# Side-chain replacements in a nanobody against a Janibacter DUF4878 domain-containing protein

A phenylalanine ends the chain of the target, a DUF4878 domain-containing protein from Janibacter, and offers a binder both its ring and its backbone. Beside it lies a largely helical, hydrophobic surface bordered by acidic residues.

Target sequence: MKKIATIIAASALTIGLAGCGGGNDAEKTVETFGQALKDKDFKTVCDTIDPELVKTIEAGSPDGQSCADAMKASEDELTGEIGEDDEINIVKSEIAEDEKTATVTVKNKDDKEQDIKLKKVEDSWKITF

Starting nanobody (VHH): QVQLQESGGGLVQAGGSLRLSCAASGRVFFIIMTGWFRQAPGTEREFVAAIETHGGGTYYADSVKGRFTISIDKAKNTVYLQMNSLKPEDTAVYYCAAASLLSFLGSFLYWGQGTQVTVSS

Predicted structure:
Amino acid sequence: MKKIATIIAASALTIGLAGCGGGNDAEKTVETFGQALKDKDFKTVCDTIDPELVKTIEAGSPDGQSCADAMKASEDELTGEIGEDDEINIVKSEIAEDEKTATVTVKNKDDKEQDIKLKKVEDSWKITF
Amino acid sequence: QVQLQESGGGLVQAGGSLRLSCAASGRVFFIIMTGWFRQAPGTEREFVAAIETHGGGTYYADSVKGRFTISIDKAKNTVYLQMNSLKPEDTAVYYCAAASLLSFLGSFLYWGQGTQVTVSS
């Protein structure tokens, strides 16, 4: 337990790793995405995903709807799968050596792990699918 | 609203092949992953394969690796499951399922009605 707490805690300054207790920027993007879905903050959802996916959503939407407006128009598809106890539970993350791609592993409420892929776009991490 | 329609099931001899199709309609541009699940009578539904709609990543259950191939035709909004070297234990109802961007972390919320695959010895 004591050794695990030292390794895990980002505040272990002798280790100095920002990803140990506070998460890294890729993890923060995943947390922001999940919270935005819960809050129905569709502007933030669209800001956290791959801009190419945003373009696809907008191209498929009538009359030049923004990504956020298209999601708002489809919000009845939020069936309540994101409940109050569906917190994002980040298990680990891996950032590639070139710092252009990352994988964040989360557990869902069924205790199953799922990998979320990200890429860096203009100094920001964006979720890819 | 997304609707999924499976096709391509049927009766086939062991060692044979079938190709299942899953056509998606409705507000399909939010779909981020499509997969196949199967259920034999008296068993739990089990994962077979899935494909990421945009990234192209594929995932397979160990029991089908090397025999089944999942693919996507984005222009037709259709996902295929090519099933080769079929065995009697592959006999099941096969369900197409899809996860939407709006269904947190890729949960499969949309399900087809299922298509029967029967492999005779």
């Amino acid at each position: 337990m004591k050794k695990i707490a030292t390794i895990i805690a980002a505040s272990a300054l002798t280790i100095g790793l920002a990803g140990c207790g506070g998460g890294n920027d890729a993890e923060k993007t995943v947390e922001t995405f999940g919270q935005a879905l819960k809050d129905k903050d569709f502007k933030t959802v669209c800001d956290t995903i791959d801009p190419e996916l945003v373009k696809t959503i907008e191209a498929g939407s009538p009359d030049g709807q923004s990504c956020a407006d298209a999601m708002k128009a489809s919000e009845d598809e939020l069936t309540g799968e994101i409940g109050e106890d569906d917190e994002i539970n980040i298990v680990k993350s891996e950032i590639a050596e070139d710092e252009k791609t990352a994988t964040v592993t989360v557990k869902n409420k069924d205790d199953k792990e799922q990998d979320i892929k990200l890429k860096k776009v203009e100094d920001s991490w964006k979720i890819t699918f | 609203q997304v609707q999924l329609q499976e096709s391509g099931g049927g009766l086939v001899q062991a060692g044979g092949s079938l190709r299942l199709s899953c056509a998606a309609s409705g507000r399909v541009f939010f779909i981020i992953m499509t997969g196949w699940f199967r259920q034999a009578p008296g068993t739990e539904r089990e994962f077979v394969a899935a494909i990421e709609t945009h990234g192209g990543g594929t995932y397979y259950a160990d029991s089908v690796k090397g025999r089944f191939t999942i693919s996507i035709d984005k222009a037709k909004n259709t996902v295929y499951l090519q099933m080769n070297s079929l065995k009697p234990e592959d006999t099941a109802v096969y369900y197409c399922a899809a996860a939407s961007l709006l269904s947190f972390l890729g949960s499969f919320l949309y399900w087809g009605q299922g298509t029967q695959v029967t492999v005779s010895s």

Numbering is sequential along each chain and follows no antibody scheme. All structures and binding outcomes here are computational predictions, judged by an interface score, and none has been measured.

In the starting design, binder Ile32, Glu52 and Leu101 surround that terminal residue, Phe129, while binder Gly55 hydrogen-bonds to its backbone. In CDR1, Phe29 and Phe30 rest against the target's helices, and CDR3 adds the hydrophobic side chains of Leu102 and Phe104. Each variant is made from the best design so far and compared with it.

Variant 1. Ile32→Trp + Glu52→Leu is inferior by the score, and the starting design stays. Originally, Ile32 in CDR1 and Glu52 in CDR2 both touch target Phe129, and the glutamate forms a salt bridge with target Lys117. The variant cannot be placed reliably on the target. Leucine cannot form that bridge and tryptophan may crowd the terminal ring, but the two effects are not separated.

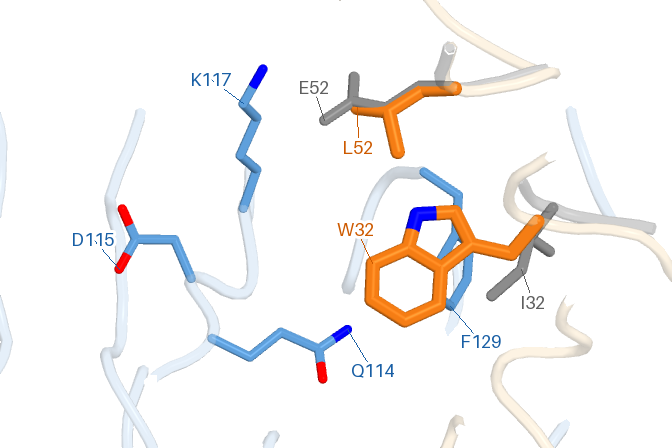
Ile32→Trp + Glu52→Leu laid onto the earlier pose, with old side chains gray, new ones orange and target Gln114, Asp115, Lys117 and Phe129 blue. These views use one predicted model apiece and draw its polar contacts as dashes; the text counts only contacts that most of the models share.

Variant 2. Leu102→Arg + Phe104→Tyr, both in CDR3, scores about the same and is not kept. The pose shifts. Arg102 retains target Leu78, leaves Met71 and Ser74 for Ile82, and hydrogen-bonds to the backbone of Gly80 and Glu81. The ring at binder position 104 moves from target Gly34, Leu37 and Ile88 to Phe33, Gln114, Ile116 and Phe129. Gains and losses appear to cancel.

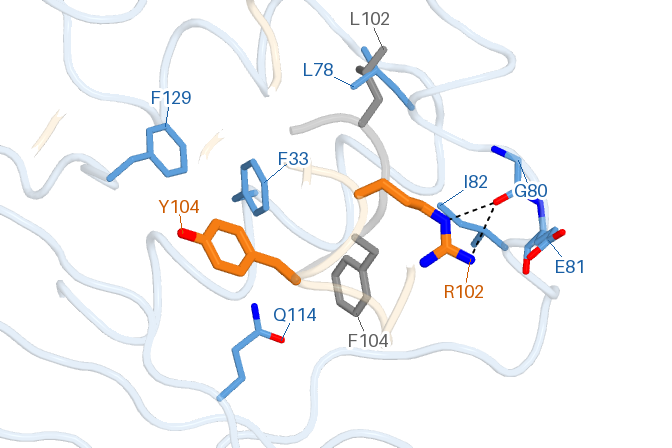
Leu102→Arg + Phe104→Tyr with target Phe33, Leu78, Gly80, Glu81, Ile82, Gln114 and Phe129.

Variant 3. Ile32→His gives an inferior score and is dropped. The CDR1 isoleucine lies against target Phe129, whereas the histidine variant has no dependable pose. Since binder Glu52 is intact, a change at position 32 alone is enough to do harm, perhaps because a polar ring fits poorly in place of a branched aliphatic group.

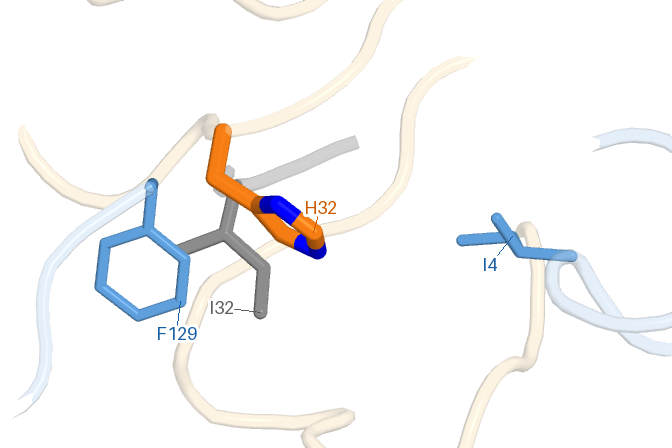
Ile32→His with target Ile4 and Phe129.

Variant 4. Tyr59→Phe leaves the score essentially unchanged, so tyrosine stays. This CDR2 residue only grazes target Lys117, and phenylalanine makes no consistent contact. The hydroxyl seems to contribute little at this edge of the interface.

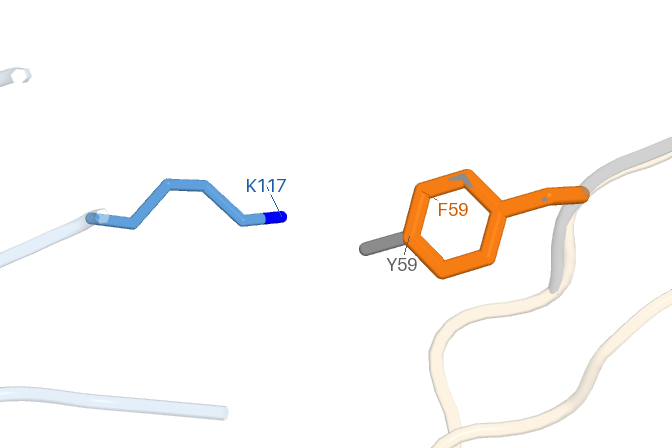
Tyr59→Phe near target Lys117, with the old binder laid onto the new pose.

Variant 5. With Ile32→Phe, the design is inferior by the score and is set aside. The contact with target Phe129 again gives way to an uncertain pose. Phenylalanine is nonpolar, so polarity alone cannot account for the results here. All three rings tried are bulkier and flatter than isoleucine, which suggests a limit on size or shape.

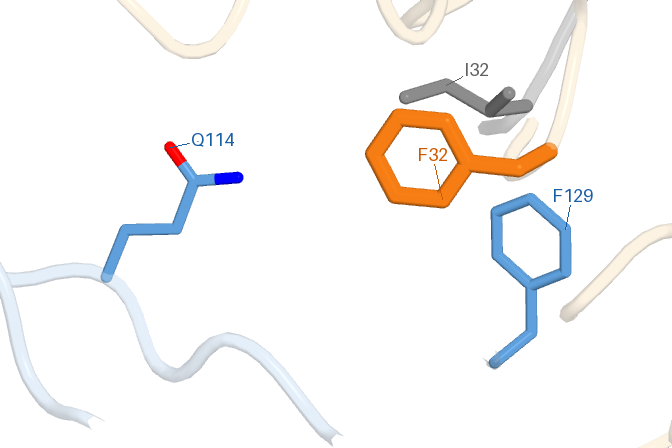
Ile32→Phe with target Gln114 and Phe129.

Variant 6. Phe29→Tyr is superior by the score and becomes the best design so far. The CDR1 ring keeps its contact with target Ile57 and now reaches Gly60 and Ser61, where a helix runs into a loop. The hydroxyl probably suits this more polar rim and extends the covered surface, although no new hydrogen bond is seen.

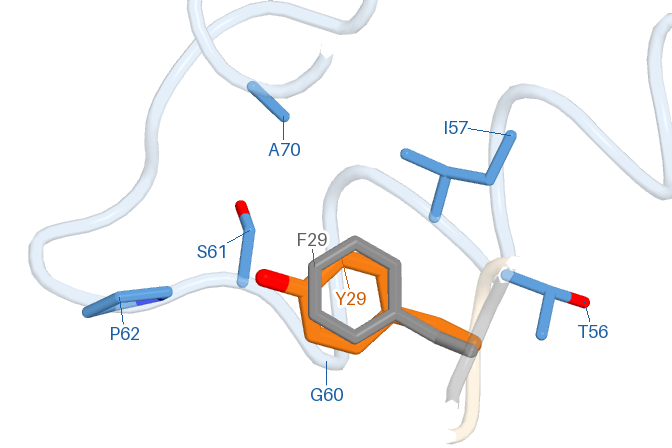
Phe29→Tyr with target Thr56, Ile57, Gly60, Ser61 and Pro62.

Variant 7. His54→Leu earns a superior score and is carried forward. Histidine in CDR2 rests on target Leu53, while leucine lies against target Asp50 and Glu52. Both keep a backbone hydrogen bond to target Phe129. Leucine may fit well against the carbon portions of the acidic side chains, but the contacts do not clearly explain the gain.

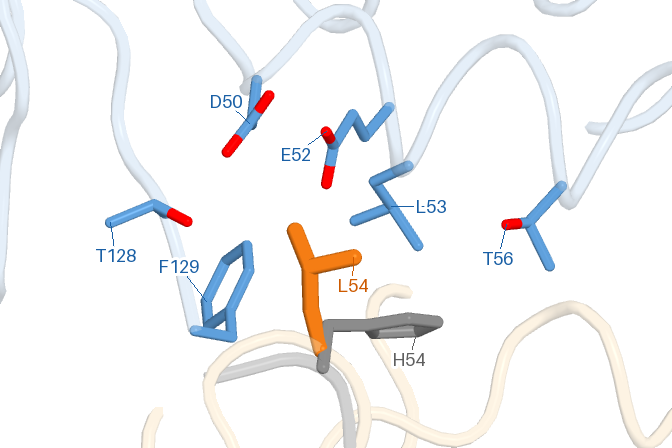
His54→Leu with target Asp50, Glu52, Leu53 and Phe129.

Variant 8. Leu105→Phe comes out about level with the best design so far and is not adopted. The CDR3 residue keeps its backbone hydrogen bond to target Gln114 and adds packing against Phe33, Ile82 and Ile116. Meanwhile, binder Leu54 loses its backbone hydrogen bond to target Phe129, which may offset the extra hydrophobic contact.

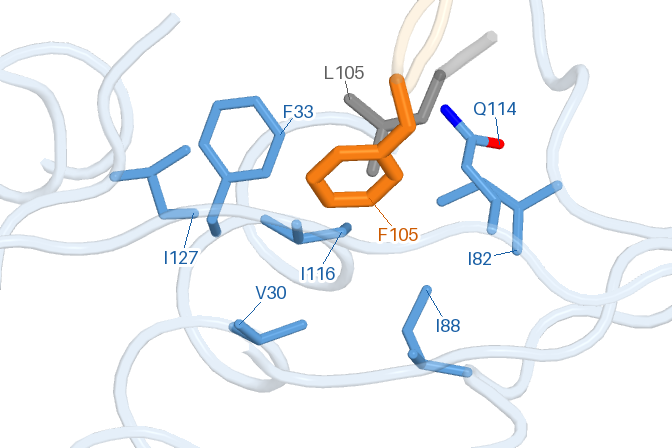
Leu105→Phe with target Phe33, Ile82, Ile88, Gln114 and Ile116.

Variant 9. Leu54→Tyr + Tyr59→Ile + Ser107→Thr proves inferior by the score, and none is kept. Tyr54 trades target Asp50 and Glu52 for Leu53 and Thr56 and loses the backbone bond to Phe129. Binder Ile59 and Thr107, at previously marginal positions, touch target Ile8 and Ile4 near the N terminus. Disruption at position 54 is a plausible cause, but it is not tested alone.

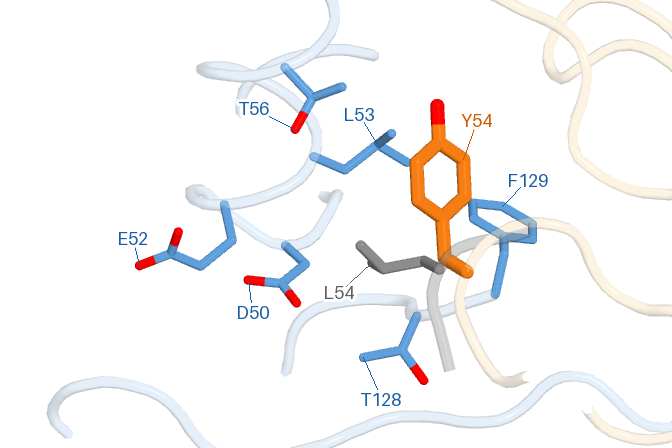
Leu54→Tyr with target Asp50, Glu52, Leu53, Thr56 and Phe129.

Variant 10. Leu101→Val + Gly106→Glu is superior by the score, and both CDR3 replacements are retained. Valine still touches target Phe33 and Phe129 but exchanges Ile49 and Met71 for Leu53. Glycine hardly reaches the target, whereas Glu106 lies against target Glu81, a normally unfavorable pairing of like charges. Binder Arg27 also loses a salt bridge to target Asp76. The smaller valine may fit better, but the contacts leave the gain unexplained and neither replacement can be credited alone.

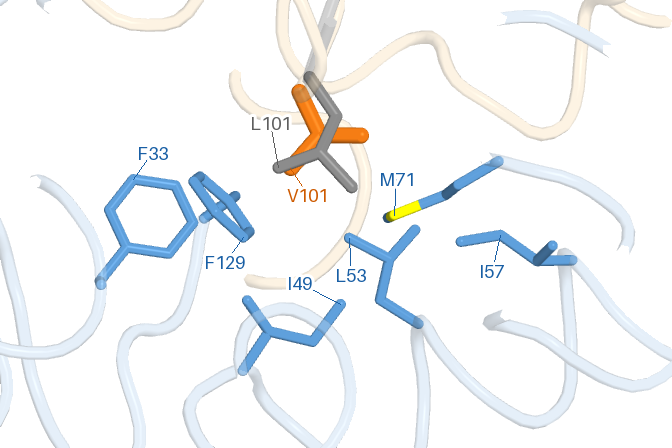
Leu101→Val with target Phe33, Ile49, Leu53, Met71 and Phe129.

Variant 11. Leu105→Phe + Glu106→Asp + Ser107→Gly yields a superior score and is the new best design so far. Where Leu105 touches only target Ile82, Phe105 spans Phe33, Gly34, Leu37, Ile88 and Ile116. Asp106 only brushes target Glu81, position 107 remains without steady contact, and binder Leu102 gains target Phe42. Phenylalanine alone makes little difference in variant 8, so any benefit from it seems to depend on the surrounding loop. Less charge repulsion and a flexible glycine could both help.

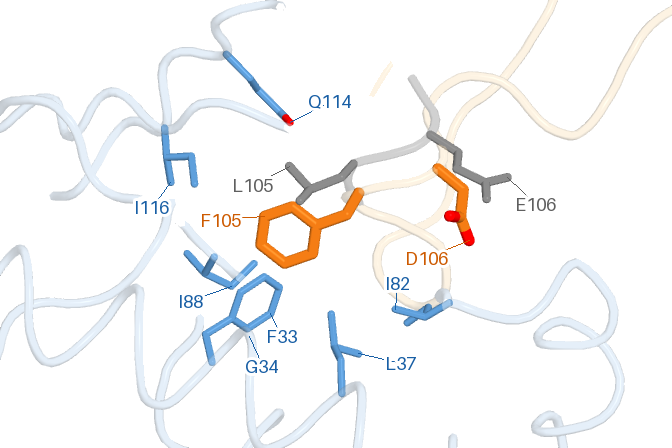
Leu105→Phe + Glu106→Asp with target Phe33, Gly34, Leu37, Ile82, Ile88 and Ile116.

Variant 12. Val101→Pro is far inferior by the score and is rejected. In the best design so far, valine sits among target Phe33, Ile49, Leu53 and Met71. Proline keeps only Met71 and picks up Phe129, while binder Arg27 loses its salt bridge to target Glu77. Proline restricts the backbone and lacks an amide hydrogen, so it may distort CDR3 as well as leave this hydrophobic patch poorly covered.

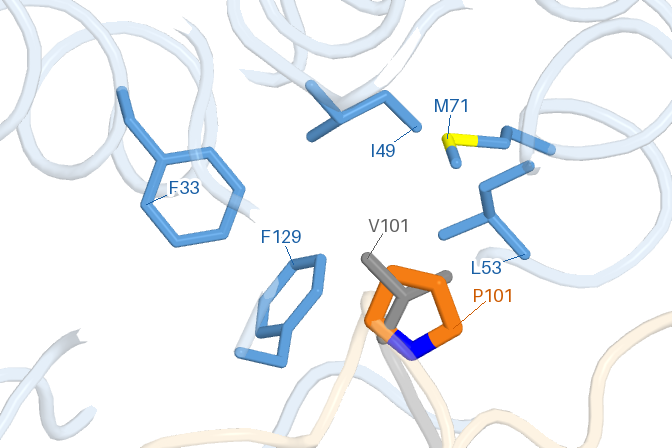
Val101→Pro with target Phe33, Ile49, Leu53, Met71 and Phe129.

Variant 13. Ser103→Arg makes no appreciable difference to the score, and serine remains. Serine has no stable target contact, while arginine reaches from CDR3 to hydrogen-bond with the backbone of target Glu77. Binder Leu102 loses target Phe42, however, and a bond made by a long, flexible side chain may be worth little.

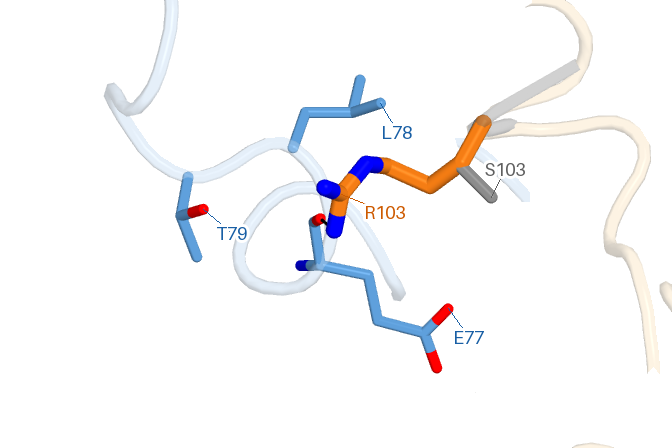
Ser103→Arg with target Glu77, Leu78 and Thr79.

Variant 14. For Tyr29→Gln + Leu102→Tyr, the score is comparable and neither replacement is taken up. Gln29 keeps target Thr56, Ile57 and Gly60, loses Ser61 and hydrogen-bonds to the Gly60 backbone. Tyr102 keeps target Phe42, Met71 and Leu78, adds Ser74 and Glu77, and bonds to the Met71 backbone. Both positions seem to tolerate polar groups when packing is preserved, though opposing effects cannot be excluded.

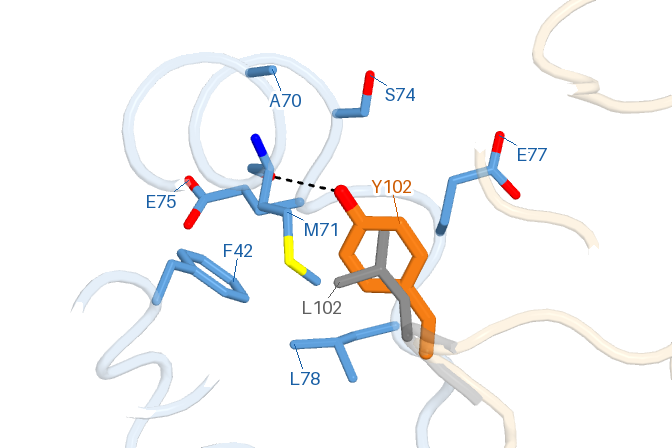
Leu102→Tyr with target Phe42, Met71, Ser74, Glu77 and Leu78.

Variant 15. Phe30→Trp + Phe105→Thr has a greatly inferior score and is discarded. In CDR1, tryptophan meets the same target residues as phenylalanine: Ile57, Ala70, Met71 and Ser74. Thr105 gives up the whole target patch around Phe33, Leu37 and Ile88 and only skims Ile82 and Gln114. Vacating that patch is the likelier cause, but the larger ring at position 30 may contribute, and nearby binder Arg27 loses its bridge to target Glu77.

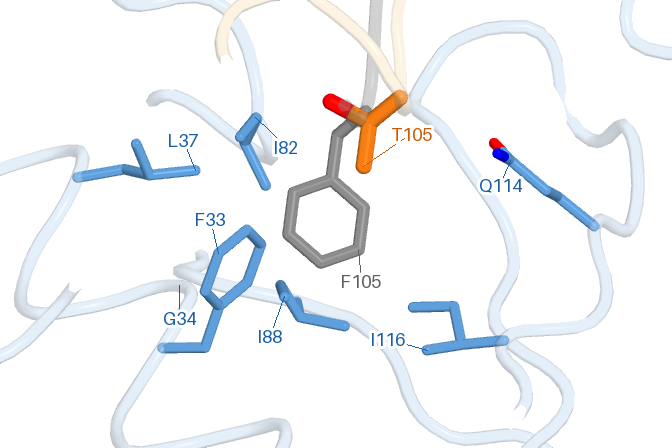
Phe105→Thr with target Phe33, Gly34, Leu37, Ile88 and Ile116.

Variant 16. Ile32→Val + Ser100→Phe + Val101→Leu is far inferior by the score and goes no further. Val32 still touches target Phe129, Phe100 gains target Leu78 where serine has no steady contact, and Leu101 adds target Phe129 to valine's partners. However, binder Phe104 loses target Phe33 and binder Phe105 loses target Gly34. Added bulk early in CDR3 may displace these rings, although no single replacement is isolated.

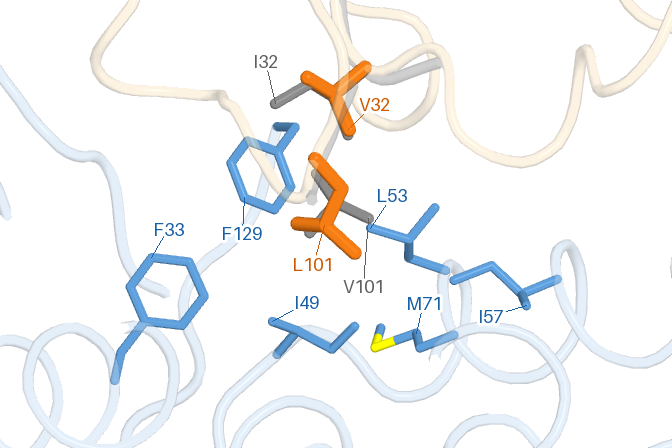
Ile32→Val + Val101→Leu with target Phe33, Ile49, Leu53, Met71 and Phe129.

Variant 17. Phe104→His scores as inferior by a wide margin, so phenylalanine stays. Histidine touches the same target residues, Phe33, Ile116 and Phe129, and the only contact lost is between binder Phe105 and target Gly34. So small a change hardly explains the drop. A likely reason is the cost of burying histidine's polar nitrogens among nonpolar side chains.

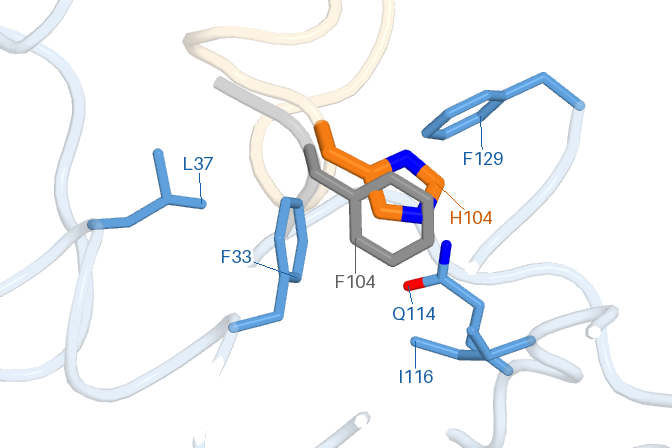
Phe104→His with target Phe33, Leu37, Gln114, Ile116 and Phe129.

Variant 18. After Val28→Thr + Gly56→Asp, the score is much the same and the pair is not retained. Neither position, in CDR1 and CDR2 respectively, holds a target contact before or after. Binder Leu54 loses target Asp50 and its backbone bond to Phe129, and binder Asp106 gains target Thr79, with no evident net effect.

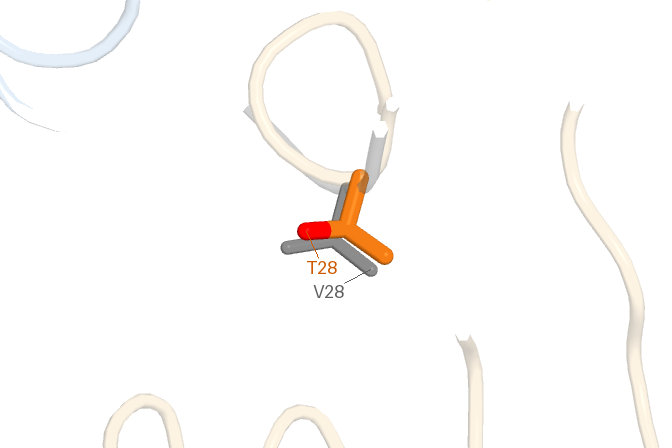
Val28→Thr, with no target residue close enough to be drawn.

The best design overall is variant 11, which is far superior to the start by the score and has a confidently predicted interface. It carries Phe29→Tyr + His54→Leu + Leu101→Val + Leu105→Phe + Gly106→Asp + Ser107→Gly.

Final sequence: QVQLQESGGGLVQAGGSLRLSCAASGRVYFIIMTGWFRQAPGTEREFVAAIETLGGGTYYADSVKGRFTISIDKAKNTVYLQMNSLKPEDTAVYYCAAASVLSFFDGFLYWGQGTQVTVSS

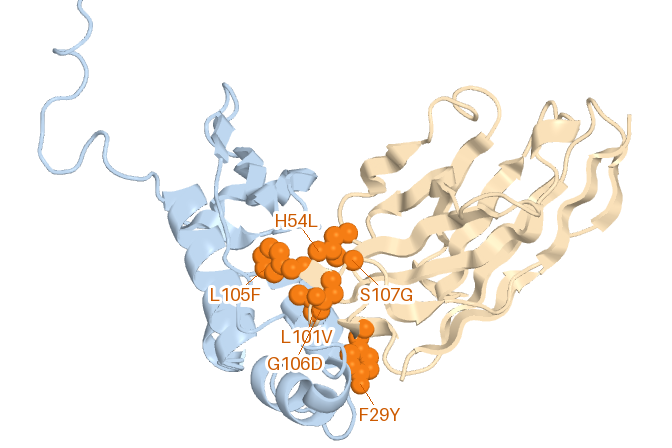
The whole final complex, with the target pale blue, the binder pale orange and side chains that differ from the start as orange spheres.

Against this target, the predictions favor a hydrophobic CDR3 built around target Phe33. The preferred set is a compact valine at binder position 101, leucine at 102 against target Met71 and Leu78, and phenylalanines at 104 and 105, followed by aspartate and glycine. Around target Phe129, they favor binder Ile32 and Leu54, with Glu52 paired to target Lys117 and Gly55 bonding through its backbone. Along the helices, the best design uses binder Tyr29 and Phe30 for packing, while Arg27 and Tyr110 make polar contacts with target Glu77.

The predictions disfavor aromatic rings at binder position 32, proline at 101 and histidine at 104. Less certainly, because they are tested only in combination, they also disfavor tyrosine at 54, a small polar residue at 105 and extra bulk at 100 and 101. Added hydrogen bonds at the rim bring no clear gain in predicted binding, which appears to depend more on how well the nonpolar side chains fit.